# Antibody variants against a bacterial ferredoxin

The target is a ferredoxin from Burkholderiales, one of a family of small iron-sulfur electron carriers. Its site consists mostly of strands and loops, with a small contribution from a helix.

Target sequence: MNPAGHEVEVRPQGWRFDARPGESLLRAAARAGIRLPSSCRNGTCRTCLCRLVAGEVAYLVEWPGVSADEKAQGWILPCVAQALAPVAIEAPQATPLPPKPPPSTLLTGARRA

Starting antibody Fv: VH: QVQLQESGPGLVKPSETLSLTCTVSGFSLSKNSSHWVRQAPGKGLEWLGVIAYYEKTKYNTPFTSRLTISVDTSKNQFSLKLSSVTAADTAVYYCARSTEGMFDHWGQGTLVTVSS VL: EIVLTQSPDFQSVTPKEKVTITCRASQSVQKLLHWYQQKPDQSPKLLIKHAKTLESGIPSRFSGSGSGTDFTLTINSLEAEDAATYYCQQSYGSLYTFGQGTKLEIK

Computed backbone of the complex, before any changes:
Amino acid sequence: MNPAGHEVEVRPQGWRFDARPGESLLRAAARAGIRLPSSCRNGTCRTCLCRLVAGEVAYLVEWPGVSADEKAQGWILPCVAQALAPVAIEAPQATPLPPKPPPSTLLTGARRA
Amino acid sequence: QVQLQESGPGLVKPSETLSLTCTVSGFSLSKNSSHWVRQAPGKGLEWLGVIAYYEKTKYNTPFTSRLTISVDTSKNQFSLKLSSVTAADTAVYYCARSTEGMFDHWGQGTLVTVSS
Amino acid sequence: EIVLTQSPDFQSVTPKEKVTITCRASQSVQKLLHWYQQKPDQSPKLLIKHAKTLESGIPSRFSGSGSGTDFTLTINSLEAEDAATYYCQQSYGSLYTFGQGTKLEIK
Repeated sequence: MNPAGHEVEVRPQGWRFDARPGESLLRAAARAGIRLPSSCRNGTCRTCLCRLVAGEVAYLVEWPGVSADEKAQGWILPCVAQALAPVAIEAPQATPLPPKPPPSTLLTGARRA
Repeated sequence: QVQLQESGPGLVKPSETLSLTCTVSGFSLSKNSSHWVRQAPGKGLEWLGVIAYYEKTKYNTPFTSRLTISVDTSKNQFSLKLSSVTAADTAVYYCARSTEGMFDHWGQGTLVTVSS
Repeated sequence: EIVLTQSPDFQSVTPKEKVTITCRASQSVQKLLHWYQQKPDQSPKLLIKHAKTLESGIPSRFSGSGSGTDFTLTINSLEAEDAATYYCQQSYGSLYTFGQGTKLEIK
């Protein structure tokens, strides 16, 4: 059985991450350290709306909050869309997720030895 | 308005390469996934492979050593080459586009016979 | 590889009867299971997408159900024009597969 992941490119930043079968683009991005816009994460509030520049997605929910006209123009909801092929999206407001805090530090910033 | 049309030789000799072209209109080959599917006489549908964004290809496991799918966006064409053919490769060959994981548009199909 | 097994392989049916065709996947494909109709000497035609959504222009006598591994296509009142071979197809894996087909003939 072949691994079924697909590469996702985020423009204009040029970031790339792997999306797994059954995994939303939002969740795949977060696993790779990338924050995509989101609020409800169930496809109704449209905060995650972005352009699909190329590729193919399918939705994890029956009633995604994107109209047929919007789909025809390339709009997708990454919070409830999974990749079915290599994908490129335009998400200029995507940001890196914050790094984890260190386990402990001194007040002066010296590393523990 | 989406259309796909297969073309190529209907007869190919054993051990040679089967070569087909699909000419498309009404959609962009560079932004969509385009597939080849075949059907041996009296048999079921068999998915061969896909060419997708970045010209990324995936081939069904039995064909990984013999199958090449390629695209020429300037001609609105994508192609199939299947090397080292035998009588088992005699089939109707279809090209198709996928949308949301299903084949919403198919070509009419072209029969290729592998015979001496 | 995700194997799709249809049942039955063949069925001779009477008009107006209800017909049920099943498709079983070797692993979960969620709802990414689609149904096609193919009449003799024609290309396949999409009937049902994502397990249960009818494609535009398909008569309401066709319906689909299921998710995961077990799926059903139902024709509630068979018409003579429904004599065809029916295929399921999954798009969950990166390698797509079809079921072996179910041929319906009219008595």

Numbering runs sequentially along each chain, not by an antibody scheme. Antibody residues are marked heavy or light, and all others belong to the target. Every structure and outcome here is a computed prediction, untested by experiment. Each variant is built from, and compared with, the best design so far, called the incumbent.

## The H3 and L3 loops

Problem: What follows from T to V at heavy position 99 with S to R at light position 91?

Solution: Predicted affinity rises, and this variant becomes the incumbent. In CDR-H3, heavy T99 only grazes E56, whereas valine hydrogen-bonds to it through the backbone. In CDR-L3, light S91 hardly reaches L84, while the longer arginine lies against it and bonds to its backbone. Either substitution could account for the gain.

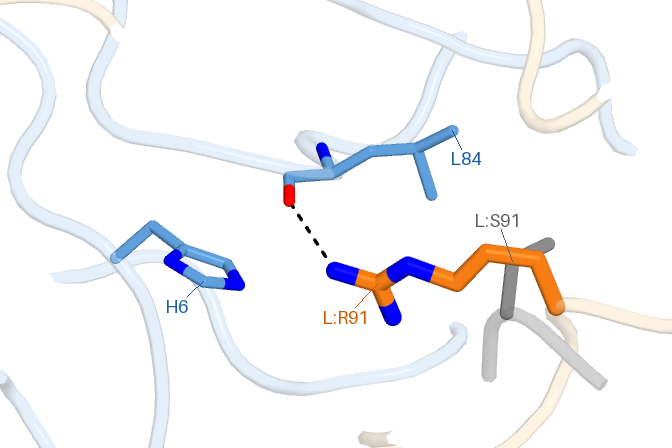
S to R at light position 91 is shown near H6 and L84, with the old side chain gray, the new one orange and target residues blue. In every panel, a dashed line is a polar contact in that particular model; the text counts only contacts that most of the models share.

## The H2 and H3 loops

Problem: How does E to G at heavy position 55 fare with E to N at heavy position 100?

Solution: Predicted affinity falls sharply, so the incumbent stays. Heavy E55, in CDR-H2, has no lasting contact, but heavy E100 forms a salt bridge with K71 and a backbone hydrogen bond to E56. Neutral asparagine cannot keep that bridge, and glycine may loosen its loop. The variant cannot be placed reliably, so both explanations are tentative.

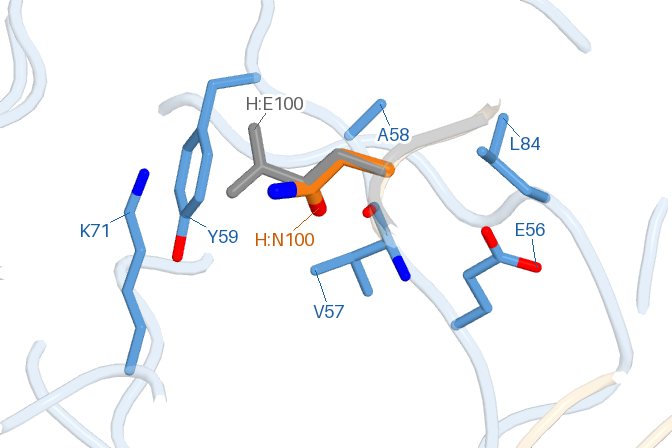
E to N at heavy position 100 is overlaid on the incumbent's pose, near E56 and K71.

Problem: What about Y to D at heavy position 53 with S to N at heavy position 98?

Solution: The pair is predicted to destabilize the complex greatly, and no dependable structure emerges. Heavy Y53 covers A54, P86, V87 and A88 and hydrogen-bonds to R11, while heavy S98 bonds to E56. A short, charged aspartate probably suits that nonpolar patch poorly, although asparagine may share the blame.

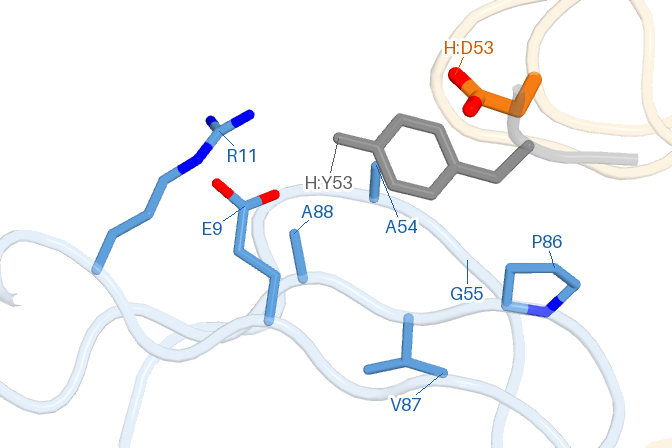
Y to D at heavy position 53 is overlaid on the incumbent's pose, beside R11, A54 and P86 to A88.

Problem: What is the effect of Y to E at heavy position 54 with S to R at heavy position 98?

Solution: Predicted affinity falls steeply, leaving the binding geometry uncertain. The incumbent's heavy Y54 hydrogen-bonds to E9 and R16. Glutamate might be repelled by E9, and arginine might crowd the place where heavy S98 meets E56.

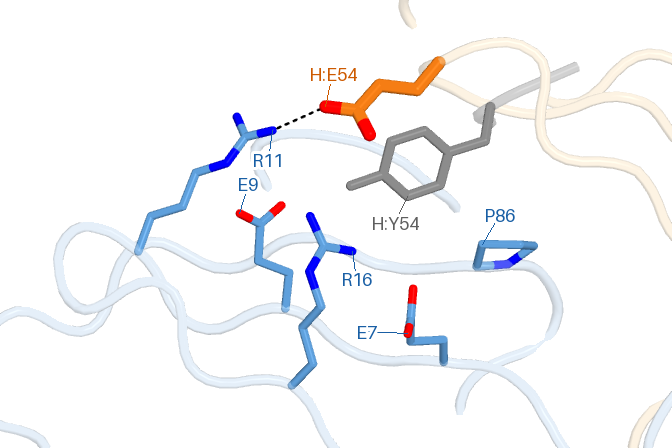
Y to E at heavy position 54 appears with E7, E9, R11, R16 and P86.

Problem: What comes of A to Y at heavy position 52 with R to S at light position 91?

Solution: These substitutions are predicted to stabilize the complex, and both carry forward. Heavy A52 just brushes A85, whereas the tyrosine ring rests on A85 and P86. The restored light S91 gives up arginine's hold on L84. The added packing plausibly outweighs that loss, though contacts elsewhere also rearrange, with light Q30 and light K31 regaining hydrogen bonds to Q82 and the V61 backbone.

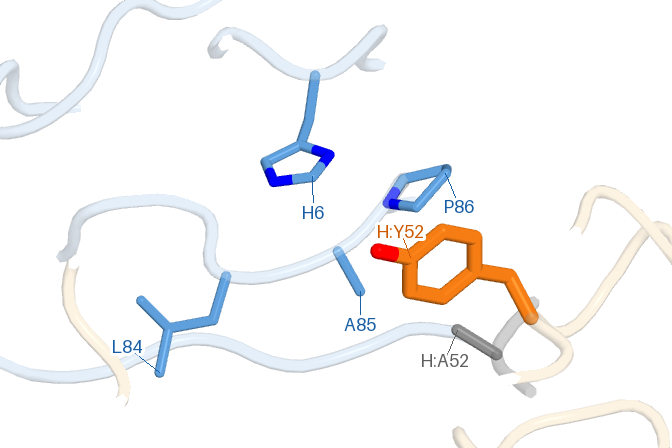
A to Y at heavy position 52 appears with H6, L84, A85 and P86.

Problem: How does Y to L at heavy position 52 fare with S to N at heavy position 98?

Solution: There is a large fall in predicted affinity, and the variant has no trustworthy placement. Leucine removes the ring that lies on A85 and P86, while asparagine replaces a hydroxyl bonded to E56. Their effects cannot be separated.

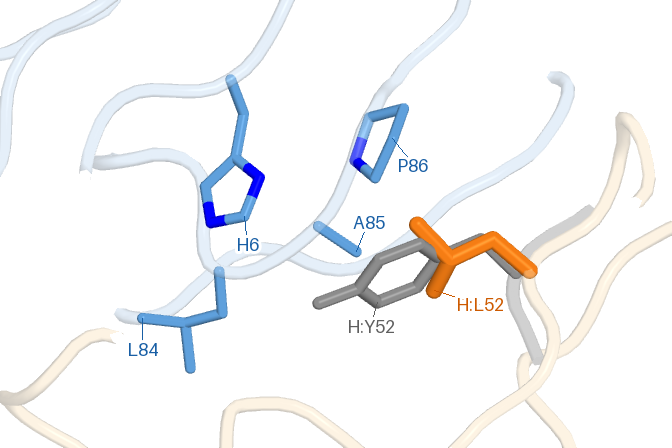
Y to L at heavy position 52 is overlaid on the incumbent's pose, near A85 and P86.

## The light chain and the H1 loop

Problem: What follows from K to R at light position 52 with Y to F at light position 96?

Solution: Predicted affinity falls far below the incumbent's. In CDR-L2, arginine keeps the salt bridge to E62 but loses lysine's packing against it. In CDR-L3, phenylalanine loses tyrosine's faint contact with E56 and L84. Light K31 also releases the V61 backbone. These modest changes do not fully explain so large a drop.

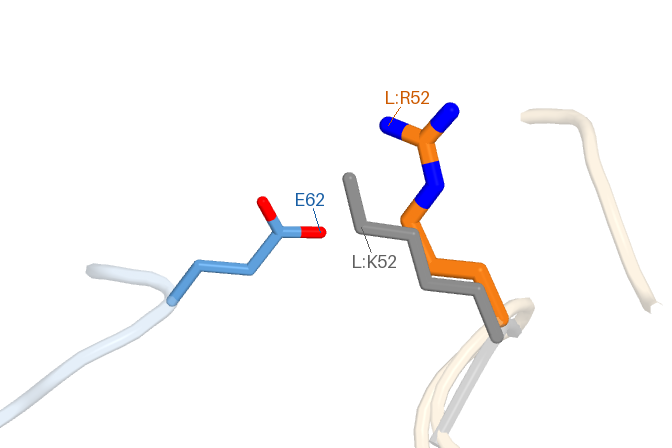
K to R at light position 52 is shown beside E62.

Problem: What about K to I at heavy position 31 with S to K at heavy position 98?

Solution: This combination is predicted to destabilize the complex severely. Heavy K31, in CDR-H1, lies against A54 and shares a backbone-to-backbone hydrogen bond with G55, but isoleucine only skims that stretch. Heavy K98 forms a salt bridge with E56 in place of serine's hydrogen bond, so a new charge pair does not guarantee a better prediction.

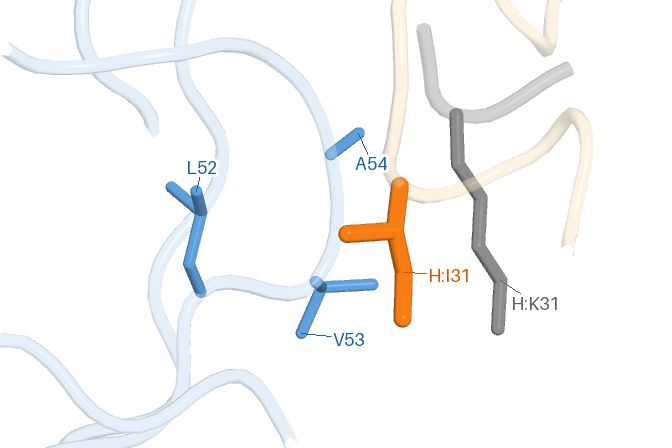
K to I at heavy position 31 appears with L52, V53 and A54.

## The patch around P86

Problem: What does Y to N at heavy position 54 do alone?

Solution: Predicted affinity rises, making this variant the incumbent. By this stage heavy Y54 has no persistent target contact, whereas asparagine settles against P86. The smaller, neutral side chain may simply fit this edge of the site better.

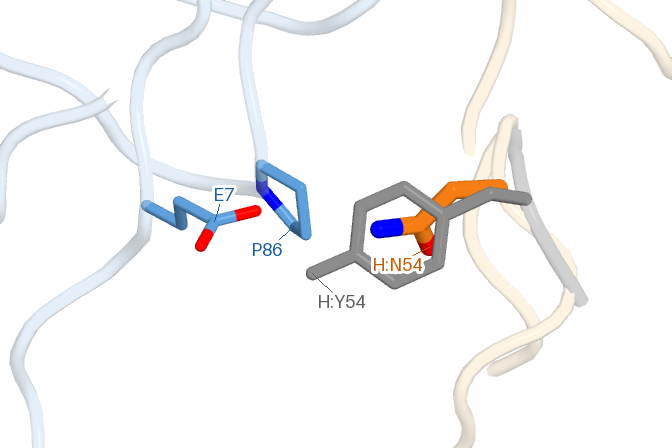
Y to N at heavy position 54 is shown with E7 and P86.

Problem: How does Y to F at heavy position 53 fare with E to N at heavy position 100?

Solution: Predicted affinity falls, and neither substitution is kept. Phenylalanine preserves the packing on A54, P86 and V87 and adds G55 and A88. Heavy N100 retains its backbone bond to E56, but the K71 salt bridge disappears, as does the bond from heavy V99 to E56. Those polar losses are the likelier cause.

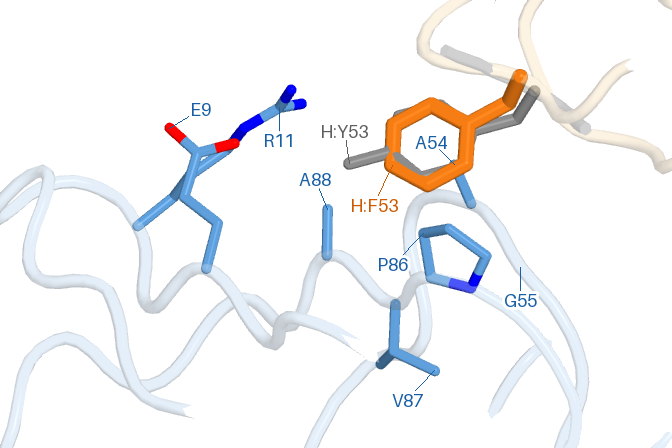
Y to F at heavy position 53 appears with A54, G55 and P86 to A88.

## The surroundings of E56

Problem: What is the effect of E to V at heavy position 100?

Solution: Valine is predicted to destabilize the complex strongly, and no reliable arrangement is found. It cannot pair with K71 as glutamate does. Since the preceding asparagine variant stays docked without that bridge, valine's branched, nonpolar shape may also disturb the loop beside E56.

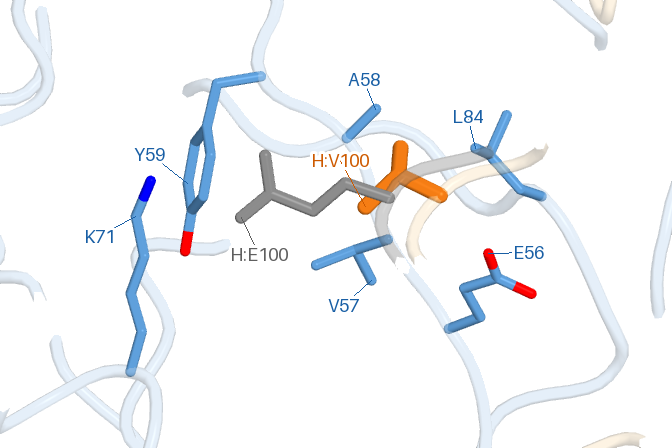
E to V at heavy position 100 is overlaid on the incumbent's pose, near E56, Y59 and K71.

Problem: What does S to T at heavy position 98 do?

Solution: Predicted affinity is essentially unchanged, so serine stays. Both residues offer E56 a hydroxyl hydrogen bond, and the extra methyl group appears to be tolerated.

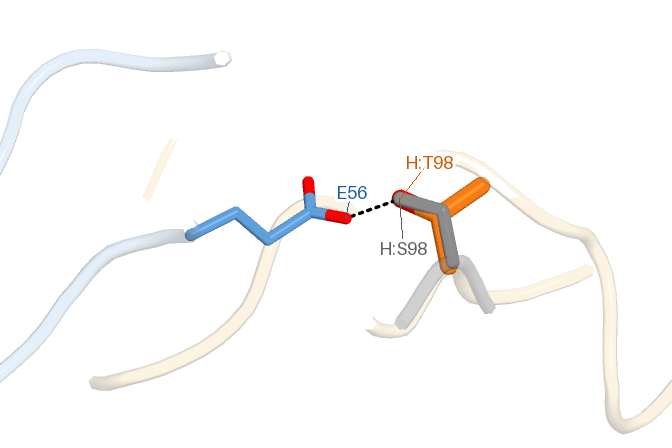
S to T at heavy position 98 is shown beside E56.

Problem: What comes of S to L at heavy position 98 with Y to V at light position 92?

Solution: Predicted affinity falls heavily. Leucine has no hydroxyl for E56, and heavy V99 and heavy G101 lose their backbone bonds to it too, suggesting a distorted loop. Light V92 scarcely reaches P21, where tyrosine packs, so both substitutions may contribute.

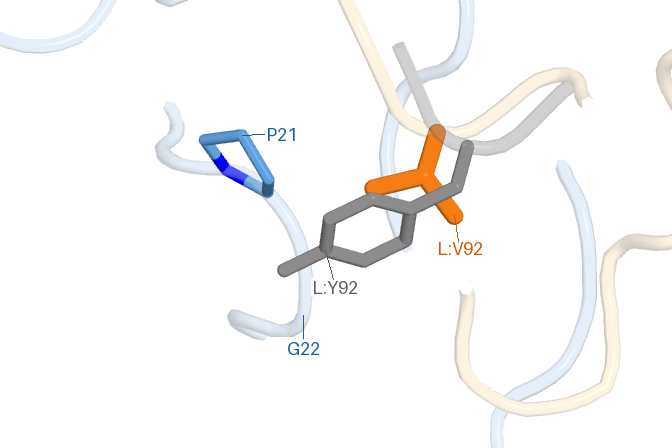
Y to V at light position 92 appears with P21 and G22.

Problem: What about G to N at heavy position 101?

Solution: This single substitution is predicted to destabilize the complex greatly. Glycine's backbone bond to E56 gives way to glancing contacts with E56 and L84. The antibody shifts, and heavy S33 also loses E56. There is probably too little room here for a side chain.

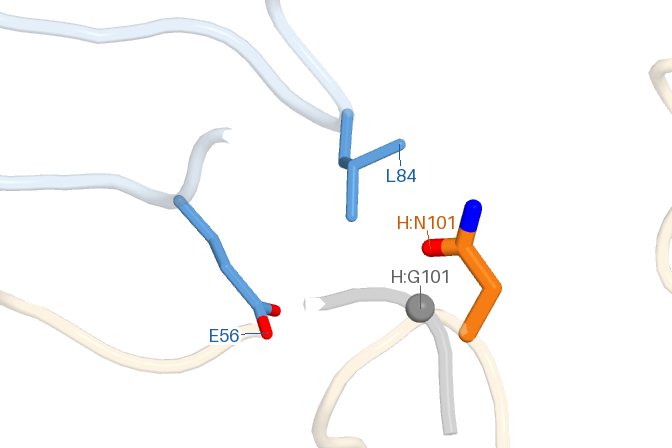
G to N at heavy position 101 is shown with E56 and L84.

Problem: What follows from G to R at heavy position 101 with L to W at light position 32?

Solution: Predicted affinity falls sharply. Arginine bonds to the backbones of A83 and L84, and in CDR-L1 tryptophan presses on L84, which leucine only grazes. However, the antibody shifts, and heavy positions 33, 98 and 101 lose their bonds to E56. The new contacts apparently cannot replace that network.

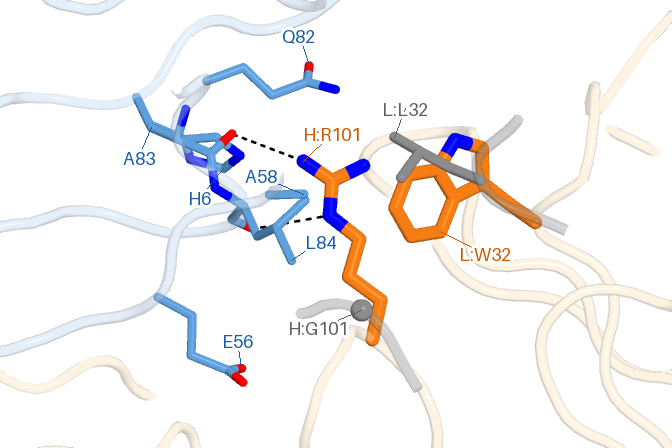
G to R at heavy position 101 and L to W at light position 32 appear with E56, Q82, A83 and L84.

## The whole interface

The best design carries A to Y at heavy position 52, Y to N at heavy position 54 and T to V at heavy position 99, with the starting light chain. Its predicted affinity is far above the starting design's, and its interface is modelled with confidence.

Final sequence: VH: QVQLQESGPGLVKPSETLSLTCTVSGFSLSKNSSHWVRQAPGKGLEWLGVIYYNEKTKYNTPFTSRLTISVDTSKNQFSLKLSSVTAADTAVYYCARSVEGMFDHWGQGTLVTVSS VL: EIVLTQSPDFQSVTPKEKVTITCRASQSVQKLLHWYQQKPDQSPKLLIKHAKTLESGIPSRFSGSGSGTDFTLTINSLEAEDAATYYCQQSYGSLYTFGQGTKLEIK

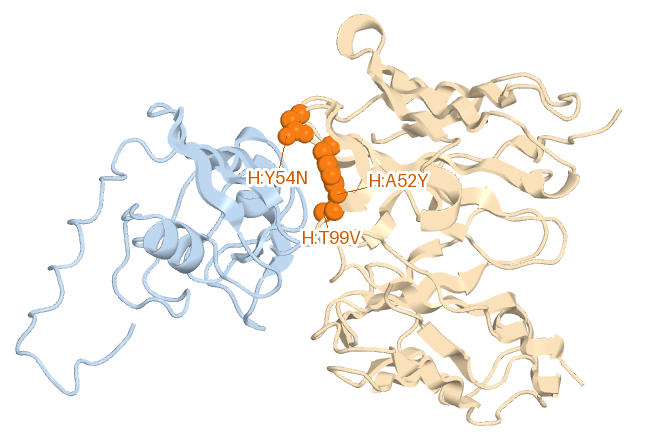
The final complex shows the target in pale blue, the antibody in pale orange and the side chains that differ from the start as orange spheres.

The predictions favor surrounding E56 with hydrogen bonds, from heavy S33, a serine or threonine at heavy position 98, and the backbone of heavy V99, E100 and G101. Heavy position 100 does best as glutamate, facing K71, and heavy position 101 as glycine.

On the nonpolar patch around P86, they favor aromatic rings at heavy positions 52 and 53 and a compact asparagine at heavy position 54. The favored design also keeps heavy K31 against A54 and G55, light Y92 on P21, and light K52 paired with E62.

The clearest things to avoid are a side chain at heavy position 101 and valine at heavy position 100. Residues larger than threonine at heavy position 98 also look unfavorable, though they appear only alongside other substitutions. In these predictions, contacts gained elsewhere do not make up for disrupting the bonds to E56.